Nanobody mutations against the Alicyclobacillus mRNA interferase RelE/StbE

The starting design was a 121-residue nanobody (VHH), modelled with its three CDRs against a helix and neighbouring loops of the mRNA interferase RelE/StbE from Alicyclobacillus. All structures and binding effects described here were computed, and none was measured.

Target sequence: MSDLIERLNQTLSEYGVEVRFSRRANQDFKSYGKGEKINILAMLTLQAKKGPLLKPDGNGTPLHKELAGFAKIKHKDLSLRIVYRPRQNNGRVIMEVIAIGPRDKDEVYRMAVRRLIEFFGEMDK

Starting nanobody: QVQLVESGGGLVQAGGSLRLSCTASGYGIIVIIMAWYRQAPGKERELVAAIDSAGDTKYADSVKGRFTISRDNTKNTVSLQMDSLKPEDTAVYYCNAIVFLRGRYVNGRFWGQGTQVTVSS

Modelled complex:
């Protein structure tokens, strides 16, 4: 986990939330420039404050079919989308990020679907 | 609430074939991934093969080209065709599923009881 994500999680602790990137999601994050990284962290922070569990228990916008159990984060003005799975653990919520990608052509959702087997093998160890 | 029922294990000579089958059942479920794991005595449980609902697959290197995983989404059934079996394939084989539980809005991981596969030389 990078220093940026560790600092984010220190901040999110007061909301009872932790963010974890899968290996592939961490690669996505690293591929962005400084400005985009700041935007991604802000999107994650806002979602954590709103309550990351899936609607209706939280404010996570649910995905369906192959991505049942996952949520999306969109930004009105940014061409970025984040896909994560909320998971409860001892009264805390873990936002497990599977993909960060462009808005265009629903690419981030196809990225997430292709990563499912690796993601569950990694996150459920 | 979610049940995985396995079948197809047994004793076979080296070079032979077996077909494992597993069906996932439960109320209000969406089966995301189905997989086979195995555990030999004194070793850790390892992934053998996995398949998602879109048909994407993953295999352990040790079984590539010999084992084939397939899935019937209408029955939530996964099969593992095991050809060219070796004594090293001897293990308990476990069905595994990642399932979304509609009533709880979460994914869960579920295991079968396991079926013995023994490959004699």
């Amino acid at each position: 986990m990078s220093d940026l994500i560790e600092r984010l999680n220190q901040t999110l602790s007061e909301y009872g939330v932790e963010v974890r990137f899968s290996r592939r999601a961490n690669q996505d994050f690293k591929s962005y420039g400084k400005g985009e990284k700041i935007n991604i962290l802000a999107m994650l922070t806002l979602q954590a404050k709103k309550g990351p569990l899936l609607k209706p228990d939280g404010n996570g916008t649910p995905l369906h079919k192959e991505l049942a159990g996952f949520a999306k984060i969109k930004h009105k003005d940014l061409s970025l989308r984040i896909v994560y799975r909320p998971r409860q653990n001892n009264g805390r919520v873990i936002m497990e990020v599977i993909a960060i990608g462009p808005r265009d052509k629903d690419e981030v959702y196809r990225m997430a679907v292709r990563r499912l087997i690796e993601f569950f093998g990694e996150m459920d160890k | 609430q979610v049940q995985l029922v396995e079948s197809g294990g047994g004793l076979v000579q080296a070079g032979g074939s077996l077909r494992l089958s597993c069906t996932a059942s439960g109320y209000g479920i969406i089966v995301i991934i189905m997989a086979w794991y195995r555990q030999a005595p004194g070793k850790e449980r390892e992934l053998v093969a996995a398949i998602d609902s879109a048909g994407d697959t993953k295999y352990a290197d040790s079984v590539k080209g010999r084992f084939t995983i397939s899935r019937d989404n209408t029955k939530n059934t996964v099969s593992l065709q095991m050809d060219s079996l070796k004594p090293e394939d001897t293990a308990v084989y476990y069905c595994n599923a990642i399932v979304f539980l509609r009533g709880r809005y979460v994914n869960g991981r579920f295991w079968g009881q396991g079926t013995q596969v023994t490959v004699s030389s």

Positions are numbered sequentially along each chain, without an antibody numbering scheme. On the target's helix, L116, I117 and F120 lay against the nanobody's I33 (CDR1), and I117 also met A50, D52 and K58 (CDR2). In CDR3, I98 rested on target F120, F100 and Y105 lay on target loops, N107 hydrogen-bonded to the backbone of target A68, and R109 formed a salt bridge with target D124.

Each step mutated the nanobody and was compared with the reference, the best design up to that point.

Step 1. F to M at position 100 replaced a CDR3 ring that lay on the target's loop residues A68 and G69. Predicted affinity was far lower, and the starting design remained the reference. The mutant could not be placed reliably on the target. A flat, rigid ring may cover these small residues better than a flexible chain does.

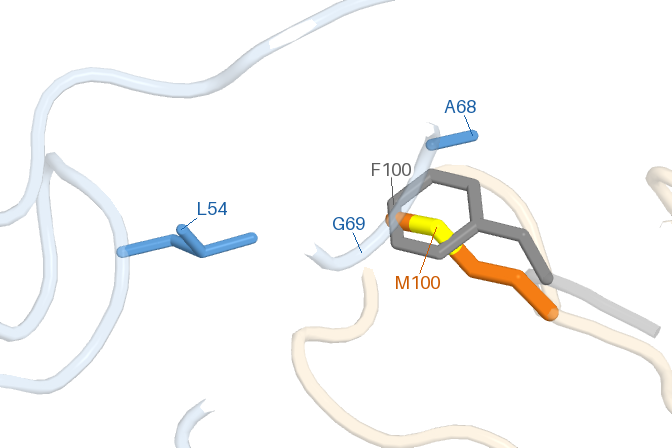
F to M at position 100 near target L54, A68 and G69, with the old side chain gray, the new one orange and target residues blue. Each close-up shows one of several predicted models, with close polar atoms joined by dashes; the text goes by what most predictions agree on, which may be fewer bonds.

Step 2. Two CDR3 mutations came together: I to W at position 98, which had touched target F120, and Y to L at position 105, which had touched target L54 and P56. The pair underperformed badly in silico and was dropped. No dependable model of the complex emerged. Tryptophan may have been too bulky beside F120, but this step could not separate the mutations.

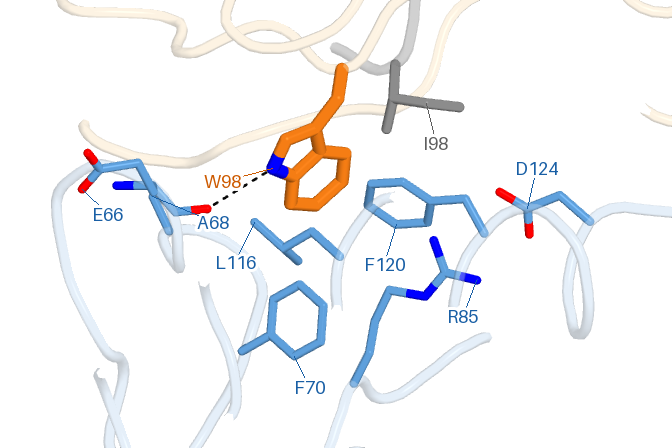
I to W at position 98, with target residues including F70, R85, L116 and F120.

Step 3. A to V at position 50 enlarged a small CDR2 side chain resting on target I117. The mutant was predicted to bind much more weakly and was set aside. Its placement was uncertain, so any explanation is tentative, but there may have been no room for a branched side chain.

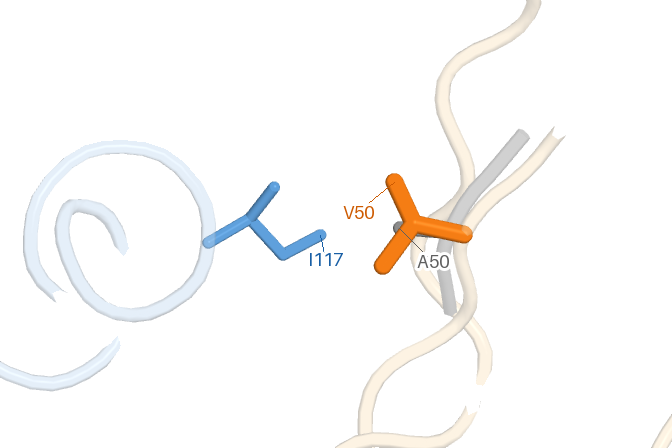
A to V at position 50, beside target I117.

Step 4. D to K at position 52 reversed the charge of another CDR2 residue touching target I117. The modelled interface deteriorated sharply, and the reference stood. K52 met target L116 and I117 and hydrogen-bonded to the backbone of V113, while the nanobody's I32 and A54 gained contacts with target E66. These gains did not explain the result, although a long, charged side chain may be costly to bury against a hydrophobic surface.

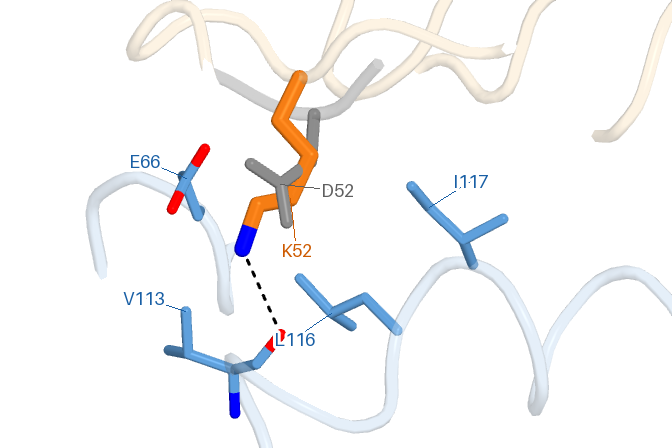
D to K at position 52, with target E66, V113, L116 and I117.

Step 5. D to T at position 52 put a short, neutral residue in place of the same aspartate against target I117. Predicted affinity rose, and this design became the reference. T52 kept the I117 contact. Together with step 4, this suggested that the site preferred a compact side chain with neither charge.

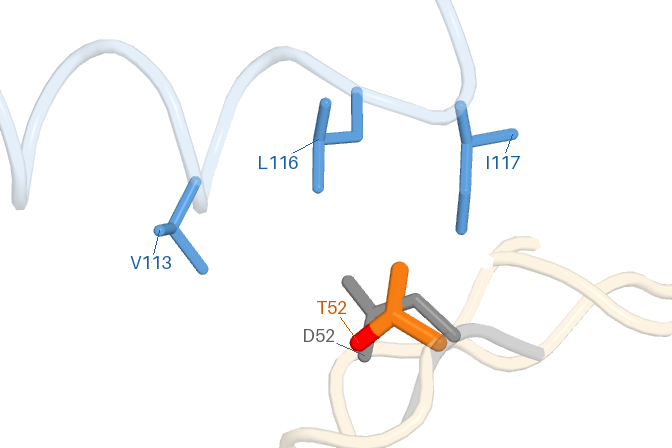
D to T at position 52, with target V113, L116 and I117.

Step 6. I to W at position 32 in CDR1 was paired with T to I at position 57 in CDR2. I32 had only grazed the target around E66, A68 and F120, and T57 had grazed I117. The design was predicted to bind more weakly and was not kept. I57 stayed peripheral, but W32 settled against target A68, G69, F70, R85 and F120 and hydrogen-bonded to the A68 backbone. The nanobody's N107 lost its own bond to A68, and F100 and Y105 changed contacts. Tryptophan may have displaced CDR3, though neither mutation was tested alone.

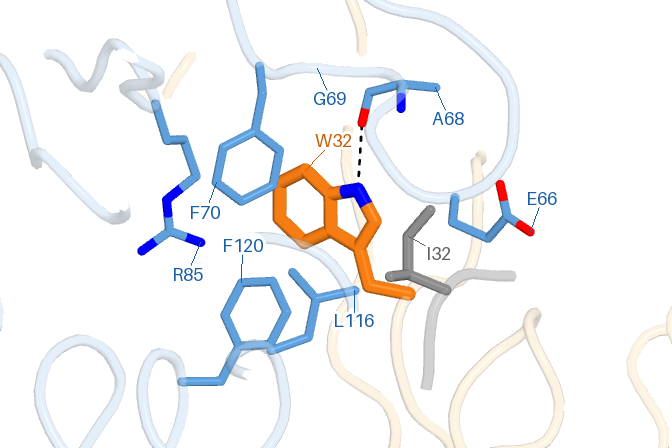
I to W at position 32, with target residues including A68, F70, R85 and F120.

Step 7. I to A at position 98 shortened the side chain lying on target F120. The mutant underperformed in silico, leaving the reference unchanged. A98 still reached F120, but a lone methyl group probably filled the space less well.

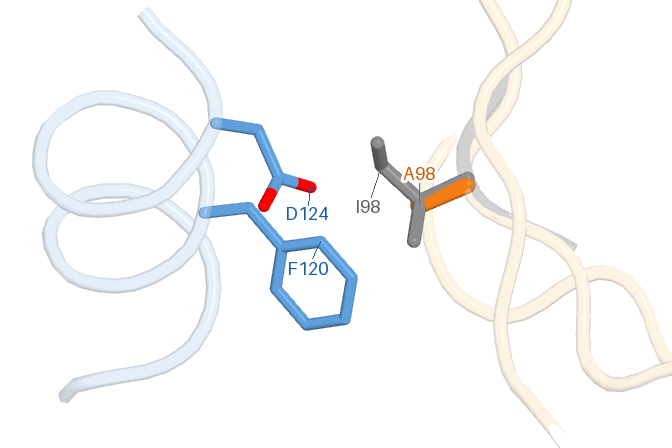
I to A at position 98, with target F120 and D124.

Step 8. I to V at position 98, against target F120, was combined with Y to L at position 105, against target L54 and P56. The modelled interface improved, and both mutations entered the reference. V98 held on to F120, L105 only skimmed the target loop from L54 to D57, and the nanobody's N107 lost contact with target R85. The contacts did not explain the gain, and neither mutation could be credited alone. Since L105 was acceptable here, W98 became the likelier cause of the result in step 2.

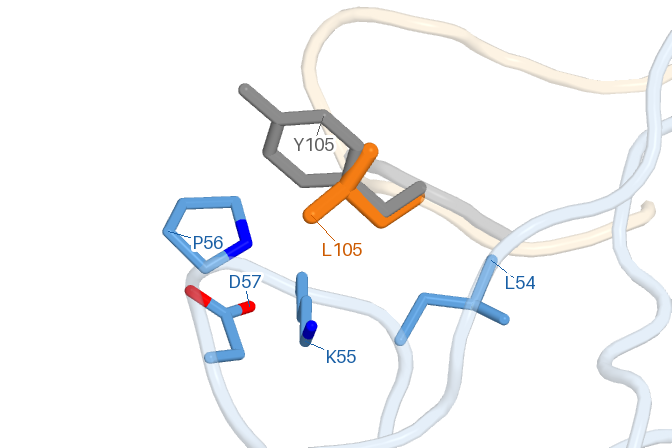
Y to L at position 105, with target L54, K55, P56 and D57.

Step 9. D to V at position 56 in CDR2 accompanied N to H at position 107 in CDR3. D56 had lightly touched target V113, R114 and I117, while N107 had bonded to the A68 backbone and leaned on F120. This design was predicted to bind more tightly and became the reference. V56 remained marginal. H107 kept both of the asparagine's interactions and added packing on target G69, F70 and R85. A ring that can also hydrogen-bond plausibly suited this site, but removing the charge at position 56 may have contributed too.

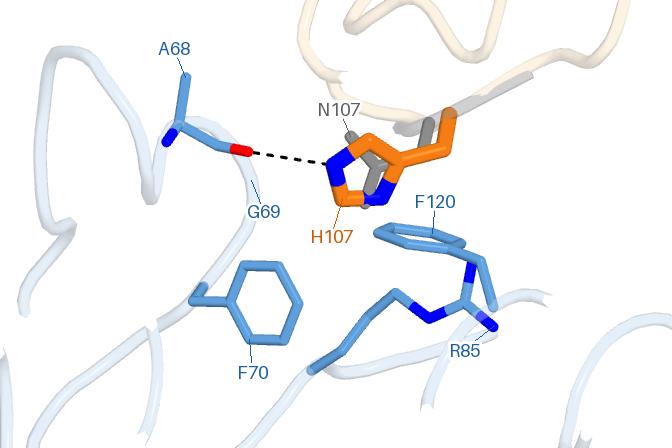
N to H at position 107, with target A68, G69, F70, R85 and F120.

Step 10. R to N at position 109 removed the CDR3 arginine paired with target D124. Predicted affinity was essentially unchanged, so the reference kept its arginine. N109 hardly reached D124, suggesting that the salt bridge added little, as is common where water competes for the charges.

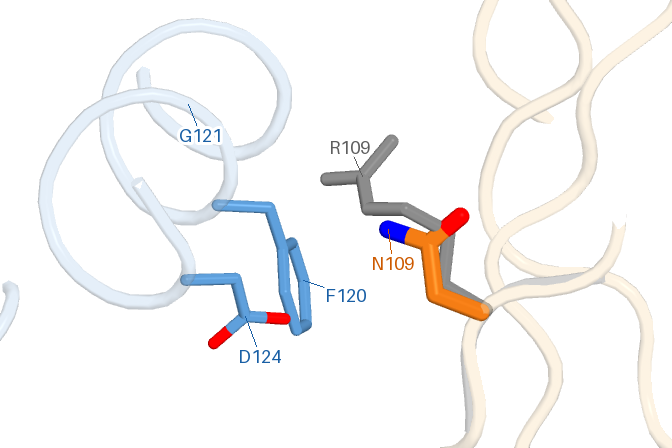
R to N at position 109, with target F120, G121 and D124.

Step 11. S to R at position 53 lengthened a CDR2 residue that had just brushed target E66. The mutant performed about as well as the reference in silico and was not adopted. R53 packed on E66 without forming a salt bridge, while the nanobody's A54 lost its contact there. One contact had apparently been traded for another.

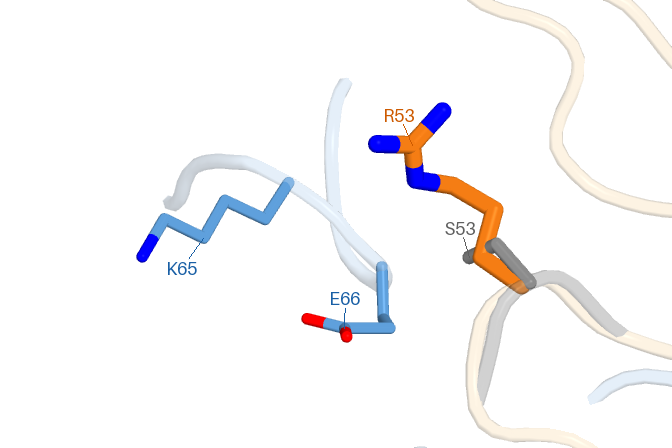
S to R at position 53, with target K65 and E66.

Step 12. I to Y at position 33, which had touched target L116, I117 and F120, came with L to I at position 105, which had skimmed the target's L54 loop. Predicted affinity fell, and both were discarded. Y33 kept I117 and F120 but lost L116, which the nanobody's I32 picked up, and I105 rested on L54. Tyrosine may have fitted the helix less snugly, though its effect was not isolated.

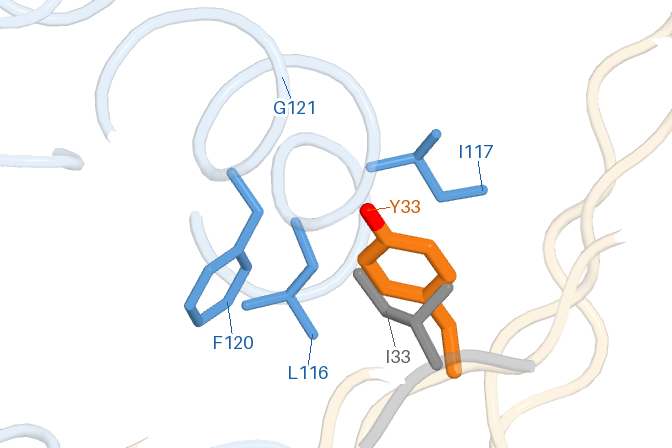
I to Y at position 33, with target L116, I117, F120 and G121.

Step 13. V to I at position 56, at the fringe of target V113, R114 and I117, was joined by R to N at position 109, the partner of target D124. The modelled interface neither improved nor deteriorated appreciably, and the reference stayed. I56 packed on V113 and R114, while N109 had no lasting contact. Given step 10, the extra packing at position 56 seemed to bring little.

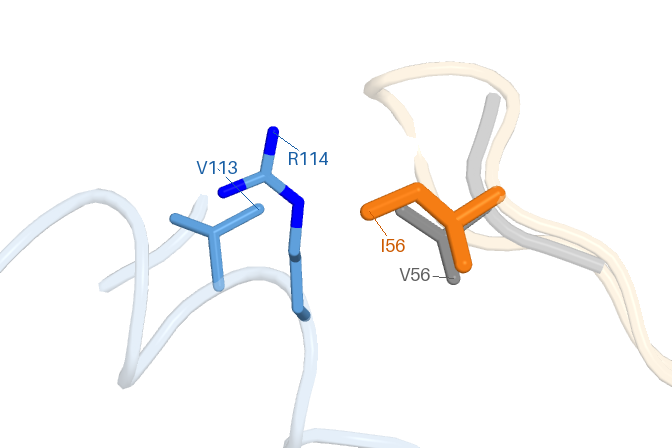
V to I at position 56, with target V113 and R114.

Step 14. F to Y at position 100 added a hydroxyl to the ring that by then touched target L54, A68 and G69. The mutant was predicted to bind far more weakly and was rejected. Y100 kept A68 and G69 but lost L54. Elsewhere in the nanobody, H107 lost its hydrogen bond to target A68, I30 lost contact with that residue, and L105 shifted onto target G69, F70 and R85. The hydroxyl probably did not fit, forcing CDR3 to rearrange.

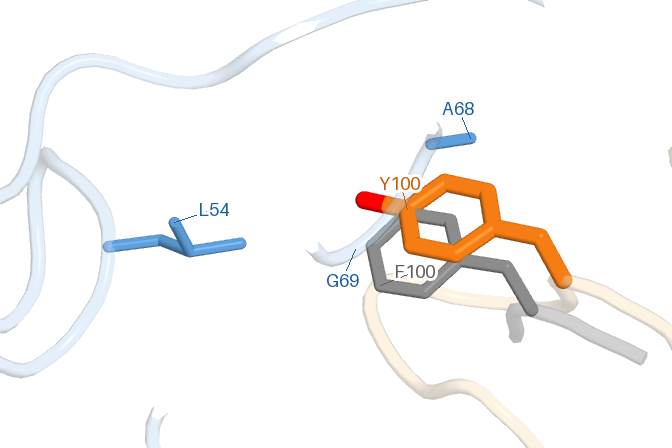
F to Y at position 100, with target L54, A68 and G69.

Step 15. A to K at position 54, which had rested on target E66, was paired with R to K at position 109, opposite target D124. The pair underperformed by a wide margin in silico and was not carried forward. K54 touched target E66 and V113, and K109 made no stable contact. The nanobody's H107 lost its bond to target A68 and its packing on G69 and F70, where L105 moved in. Because losing the salt bridge had been tolerated before, the bulky K54 was the likelier cause, though it was never tested alone.

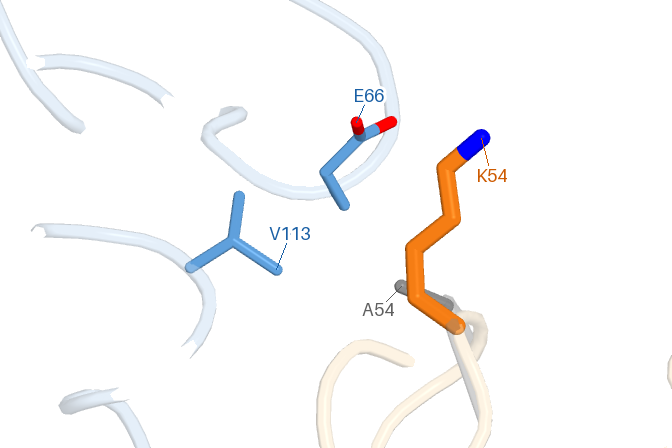
A to K at position 54, with target E66 and V113.

The best design overall came from step 9 and carried T52, V56, V98, L105 and H107. It far outperformed the starting design in silico, and its interface was modelled with confidence.

Final nanobody: QVQLVESGGGLVQAGGSLRLSCTASGYGIIVIIMAWYRQAPGKERELVAAITSAGVTKYADSVKGRFTISRDNTKNTVSLQMDSLKPEDTAVYYCNAVVFLRGRLVHGRFWGQGTQVTVSS

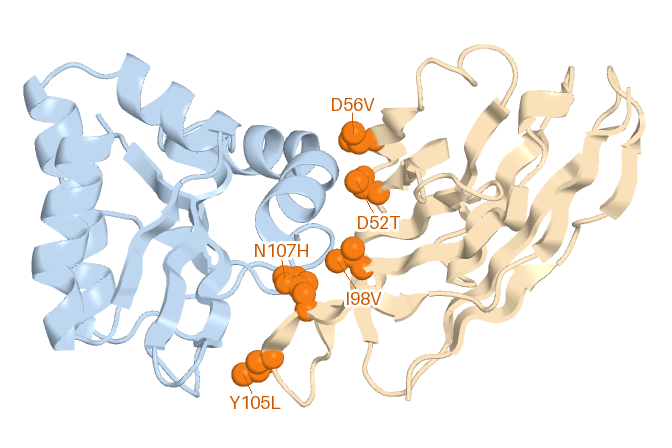
The final complex, with the target pale blue, the nanobody pale orange and side chains that differ from the start as orange spheres.

Against this target, the predictions favored compact, uncharged side chains on the helix face formed by L116, I117 and F120: isoleucine at nanobody position 33, alanine at 50, threonine at 52 and a mid-sized branched residue such as valine at 98. At the target's A68 to F70 loop, they favored phenylalanine at 100 and, in the best combination, histidine at 107, bonded to the A68 backbone. Every design modelled as losing that bond from position 107 fared worse. Nanobody positions 53, 56 and 109 looked more tolerant, and the salt bridge to target D124 appeared dispensable. The predictions argued against valine at 50, lysine at 52, alanine at 98, and methionine or tyrosine at 100. Less certainly, because they were tested only in pairs, they also disfavored bulky residues at 32, 33, 54 and 98.